A nanobody against the single-stranded DNA-binding protein of Thermus aquaticus

The target is an SSB domain from the single-stranded DNA-binding protein of Thermus aquaticus, which coats exposed DNA strands during replication and repair.

Target sequence: LNQVILMGNLTRDPDLRYTPQGTAVVRLGLAVNERRRGQEEERTHFLEVQAWRELAEWASELRKGDGLLVIGRLVNDSWTSSSGERRFQTRVEALRLERPT

Starting nanobody sequence: EVQLVESGGRLVRTGGSLRLSCAASGFTSSIYVMGWFRQAPGKEREVVAAILLSRGTTTHASFVKGRFTISRDNAKNTVYLQMNSLKPEDTAVYYCAARVRRSGSDSSEFAYWGQGTQVTVSS

Folding the sequences together gives this model.
């Protein structure tokens, strides 16, 4: 089982792109605030969210600061940099996106 | 059915500018996204820019960002590609494409394509 549920606010305007094959993809920056038990201060987690196809196009019309509910899965990206260093990034691949109103 | 006709492709010098037009006809109210693609000799077709017709959200491929701008004319069902600072590597056939909303299904594929217009950038 690989599922995450997040609610937060966009940190920037959505970054909509199309693959060479014409498939829509959007990258979203999401700020998720949480207050840890026993602490008054909030901690903010900054997460990358990616959505595809029609969901991507829907999300592309949001704006920085908009609230967003994300249901998706964690995905690790890994690659080798030009200097030969292994690089890793975790992102959320969205299955559903909703405005929390 | 949707029909797309490109125009405006021609020979220009490096550093020049050119504006492509794509006129849509037929069931144009169903068009959801319009885009420009290009295909250079010996290369695969690639997206250049797209515009979502609901709010006019645009996106541009990173290789043309800052040089090309997609836009639309609401009164004429026409989409444009303004091409500035042209380079020889921009030489290609440029295609207009459209994605429509189909009854009972959602499709992310561009189903309608024009015949293309040739852009040639000389050094």
């Amino acid at each position: 089982l690989n599922q995450v549920i997040l609610m937060g606010n966009l940190t920037r305007d959505p970054d909509l792109r199309y693959t060479p094959q014409g498939t829509a993809v959007v990258r979203l920056g999401l700020a998720v605030n949480e207050r840890r038990r026993g602490q008054e201060e909030e901690r903010t987690h900054f997460l990358e969210v990616q959505a595809w196809r029609e969901l991507a196009e829907w999300a592309s019309e949001l704006r920085k600061g908009d609230g967003l509910l994300v249901i998706g899965r964690l995905v690790n990206d890994s690659w080798t940099s030009s200097s030969g260093e292994r690089r890793f990034q975790t992102r959320v691949e969205a299955l559903r996106l909703e405005r929390p109103t | 059915e949707v029909q797309l006709v490109e125009s405006g492709g021609r020979l220009v010098r490096t550093g020049g500018s050119l504006r492509l037009s794509c006129a849509a006809s037929g069931f144009t109210s169903s068009i959801y996204v319009m885009g420009w693609f290009r295909q250079a000799p010996g290369k695969e077709r690639e997206v250049v820019a797209a515009i979502l017709l609901s709010r006019g959200t645009t996106t541009h491929a990173s290789f043309v960002k800052g040089r090309f701008t997609i836009s639309r004319d609401n009164a004429k069902n026409t989409v444009y590609l303004q091409m500035n600072s042209l380079k020889p590597e921009d030489t290609a056939v440029y295609y207009c494409a459209a994605r429509v909303r189909r009854s009972g299904s959602d499709s992310s594929e561009f189903a309608y394509w024009g015949q293309g217009t040739q852009v040639t950038v000389s050094s």

Numbering runs sequentially along each chain rather than by an antibody scheme, and residues belong to the binder unless assigned to the target. The target's site combines a strand and loop, running from L16 to T23, with a helix bearing the acidic E54, E57 and E61, flanked by R53 and R63.

In the starting design, framework V47, A50 and T59 of CDR2, and F110 of CDR3 gather around target Y18. L52 lies against target L16, E57 and E61, while S54 and R55 hydrogen-bond to target E61 and R99 pairs with target E57. All structures and outcomes here are computed from models of the interface, not measured.

1. Consider D106→K/S108→E, which tends to leave predicted binding alone. The lysine removes a negative charge near target E54 but finds no lasting partner. The glutamate keeps serine's packing against target R53 and adds a salt bridge, while R99 and S107 gain hydrogen bonds. The charges look better matched, yet the pair brings no net benefit, and the starting design remains the running best.

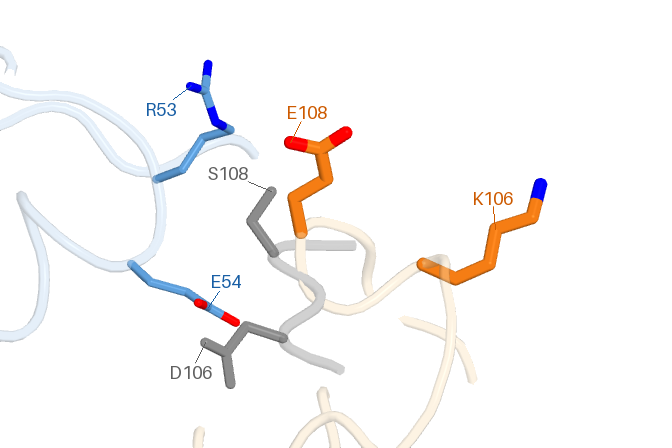
D106→K/S108→E near target R53 and E54, with old side chains gray, new ones orange and target residues blue. In every panel, a dashed line is a polar contact in that particular model; the discussion ignores those that don't recur across predictions.

2. According to the prediction, the L52→H/S108→D mutant binds the target worse than the running best. It has no reliable placement, so its contacts cannot be read. Polar histidine may be a poor replacement for a leucine that spans the target's strand and helix, but the aspartate could share the blame. Neither is kept.

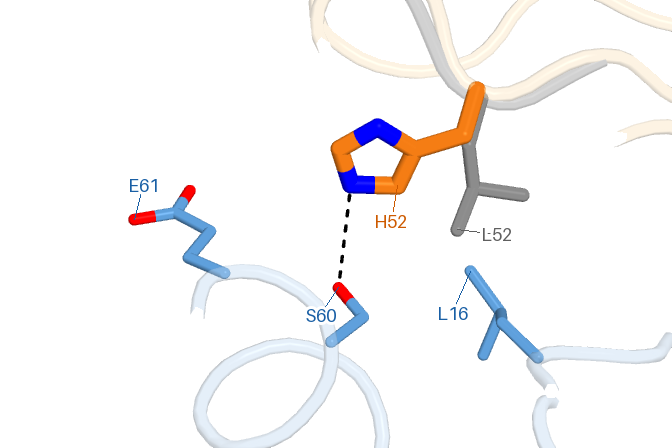
L52→H with target L16, S60 and E61, the old binder overlaid on the new pose.

3. Introducing R99→K into CDR3 greatly increases the binder's predicted affinity. Lysine forms a salt bridge with target E57, as arginine does, and framework E46 now rests against target P20. The more compact charged group may let the binder seat itself better, although the small change in contacts hardly accounts for so large a gain. This mutant becomes the running best.

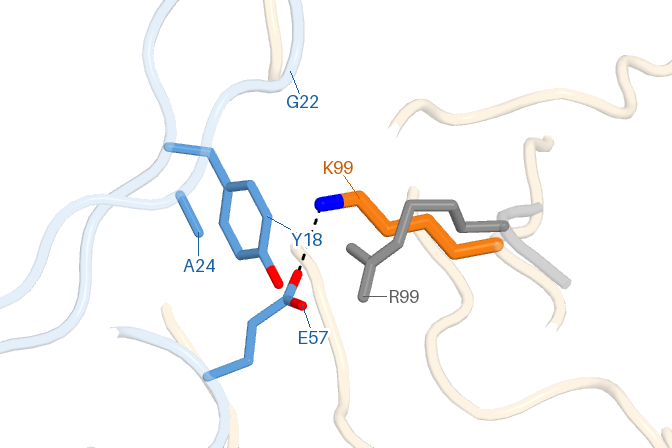
R99→K with target Y18, G22, A24 and E57.

4. With L52→Y/R55→Y/T59→M/S108→R, interaction with the target is expected to be strongly disfavoured. No dependable pose emerges. The three replaced CDR2 residues pack against the target's strand and helix, and R55 and T59 also hydrogen-bond to its backbone at E61 and L16. Larger side chains at 52 and 59 plausibly spoil this fit, but no single cause is isolated. The set is dropped.

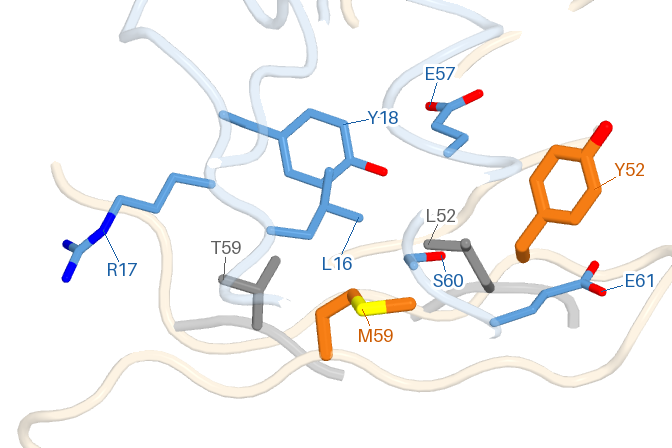
L52→Y/T59→M with target L16, R17, Y18, E57, S60 and E61.

5. Consider D106→N, which leaves modelled binding about the same. In the running best this CDR3 aspartate has no persistent contact, and the neutral amide only grazes target E54. Packing shifts elsewhere, with L52 trading target E61 for Y18 and V47 reaching target P20. The charge at 106 seems to matter little here, and the running best stands.

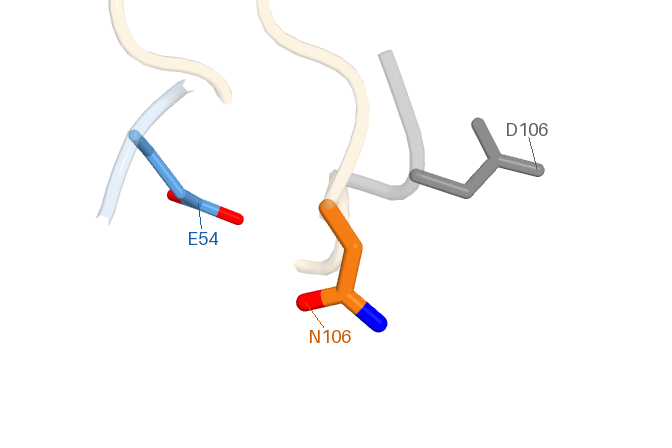
D106→N beside target E54.

6. According to the prediction, the S54→R/S108→G mutant binds about as well as the running best. Arginine replaces a hydrogen bond to target E61 with a salt bridge and packing, and the glycine backbone hydrogen-bonds to target E54. L52 loses its contact with target E61, which may offset these gains. The pair is not adopted.

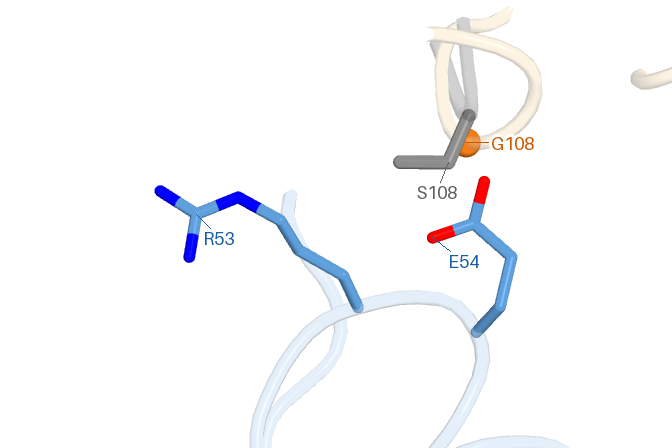
S108→G with target R53 and E54.

7. Introducing S54→R/T57→I/D106→N/S108→G slightly increases computed affinity. R54 and G108 make the same contacts as in mutant 6, and N106 has no stable partner. In CDR2, I57 only brushes target S60 and E61, as threonine does. Isoleucine is the one untried ingredient, but the combination is also new, so the small gain belongs to the set. All four are carried forward.

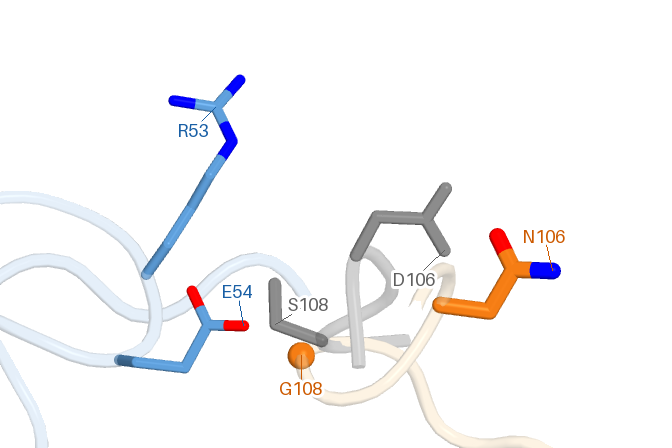
D106→N/S108→G with target R53 and E54.

8. With N106→D/A111→P, interaction with the target is predicted to be favoured. The restored aspartate lies just within reach of target R53, and neither alanine nor proline at 111 holds a contact. Y32 of CDR1 gains packing against target E57, while S107 and G108 lose hydrogen bonds to target E54. Proline restricts the backbone and may steady CDR3 in a useful shape, though its effect is not tested alone. This mutant becomes the running best.

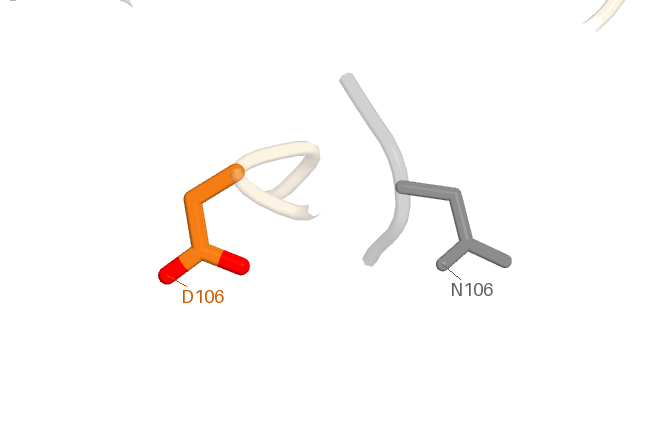
N106→D, with the old binder overlaid on the new pose and no target residue near enough to draw.

9. Consider L52→F/R55→Y/T59→W/F110→H, which sharply worsens predicted binding. The mutant cannot be placed on the target with any certainty. As in mutant 4, positions 52, 55 and 59 change together, and here the phenylalanine lying against target Y18 and G22 also gives way to a more polar ring. Crowding and lost hydrophobic packing are both plausible causes. None of the four is retained.

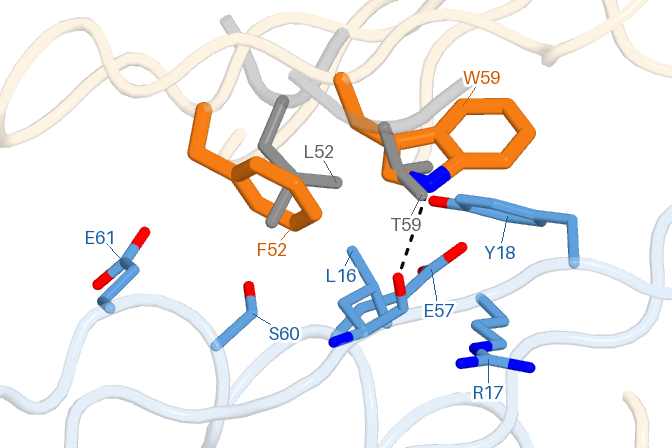
L52→F/T59→W with target L16, R17, Y18, E57, S60 and E61.

10. According to the prediction, the G108→Y mutant binds far worse than the running best. Glycine only skims target G22, T23 and R53, whereas tyrosine packs against target R53. Despite some new contacts elsewhere, Y32 loses its hydrogen bond to target E57, and V47 loses its backbone hydrogen bond with target P20. Since serine and glutamate appear tolerated here in earlier designs, the bulky, rigid ring may be shifting the binder off its seat. Glycine stays.

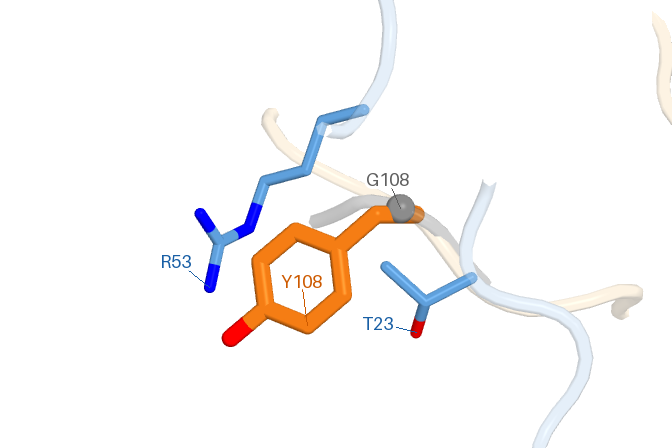
G108→Y with target T23 and R53.

11. Introducing R101→H into CDR3 decreases modelled affinity. The arginine has no regular target partner, and histidine makes only glancing contact with target E54. Y32 shifts its hydrogen bonding to the backbone of target E57 and W58, and F110 leaves target G22. Position 101 may therefore act indirectly, through the shape of the loop. Arginine is kept.

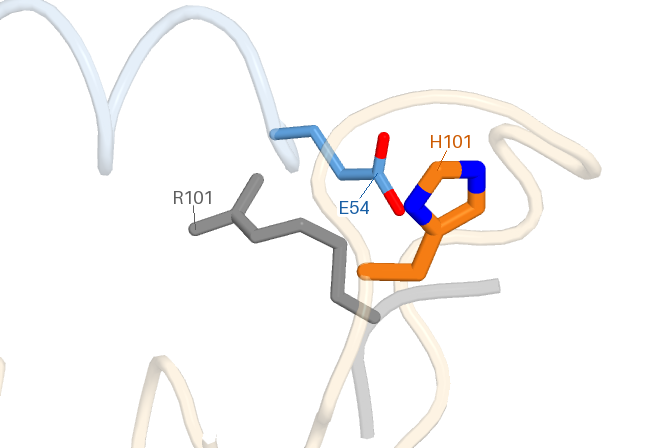
R101→H beside target E54.

12. With V100→Q/S103→R/S105→G/P111→T, interaction with the target is expected to be essentially unaffected. Of these CDR3 positions only 105 touches the target, lightly at E54, both before and after. D106 gains a salt bridge with target R53 while R54 loses its bridge with target E61, perhaps an even exchange. Proline at 111 is apparently dispensable in this combination. The running best is unchanged.

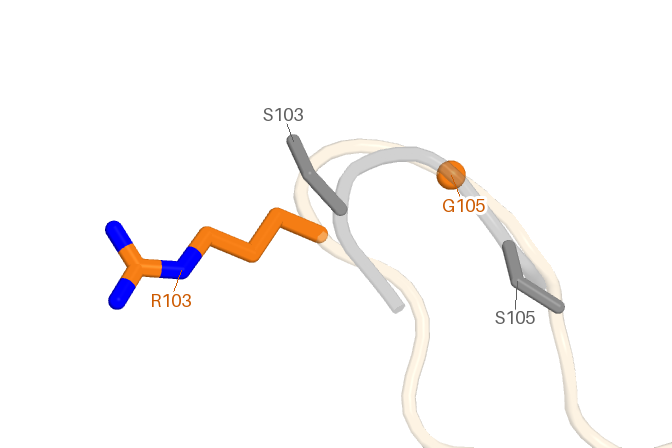
S103→R/S105→G, with the old binder overlaid on the new pose and no target residue near enough to draw.

13. Consider V100→E/R102→N/S105→G/P111→T, which tends to worsen computed binding. Among the new residues only N102 reaches the target, grazing its E54, yet R54, R55 and T59 all lose some packing. The substitutions at 105 and 111 also occur in the neutral mutant 12, so suspicion falls on the other two. Both make CDR3 more negative, which may be unwelcome near an acidic helix. The mutant is set aside.

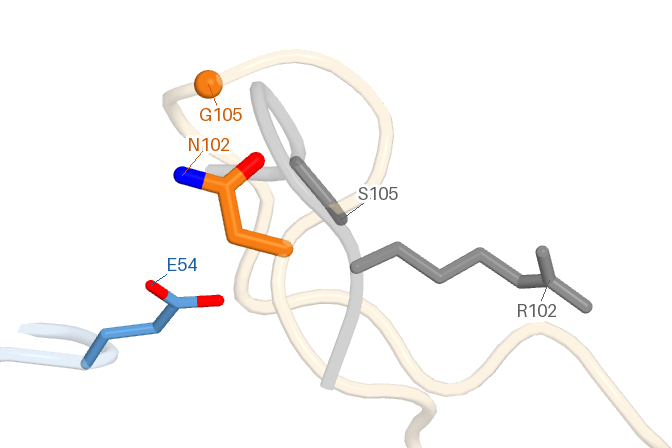
R102→N/S105→G near target E54.

14. According to the prediction, the R54→H/S107→Y mutant binds worse than the running best. Histidine packs against target E61 and hydrogen-bonds to it, but lacks arginine's salt bridge. Tyrosine, like serine, scarcely meets target R53. Loss of the positive charge is a reasonable explanation, although added bulk in CDR3 may contribute. Neither substitution is kept.

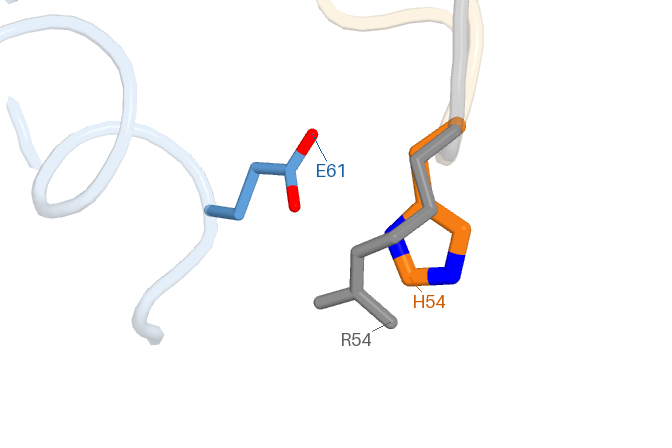
R54→H beside target E61.

The best design overall is mutant 8, which differs from the start by S54→R/T57→I/R99→K/S108→G/A111→P. It is predicted to bind far better than the starting nanobody, with moderate confidence in the modelled interface.

Final sequence: EVQLVESGGRLVRTGGSLRLSCAASGFTSSIYVMGWFRQAPGKEREVVAAILLRRGITTHASFVKGRFTISRDNAKNTVYLQMNSLKPEDTAVYYCAAKVRRSGSDSGEFPYWGQGTQVTVSS

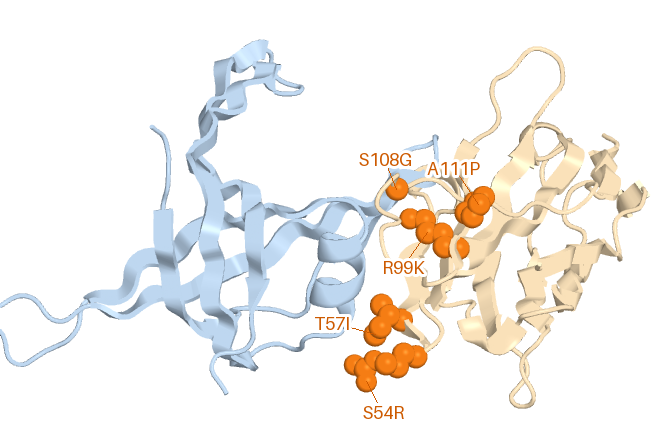
The final complex, with the target pale blue, the binder pale orange and side chains that differ from the start as orange spheres.

The predictions favour a binder that meets the target's strand and loop with hydrophobic packing and backbone hydrogen bonds. V47, A50, T59 and F110 surround target Y18, F37 and F110 cover target G22, and V47 and T59 bond to the backbone of target P20 and L16. Leucine at 52 links this patch to the helix.

Against the acidic helix they favour positive side chains. Lysine at 99, paired with target E57, is the clearest single gain, and Y32 and V33 meet the same glutamate. Arginines at 54 and 55 engage target E61. R54, I57, G108 and P111 have support only as parts of combinations.

The predictions argue against tyrosine at 108 and histidine at 101. Less directly, they disfavour rings at 52, joint replacement of 52, 55 and 59, and a more negative charge around 100 and 102. An added salt bridge or packing contact does not by itself improve predicted binding, so each is best weighed against what the rest of the interface gives up.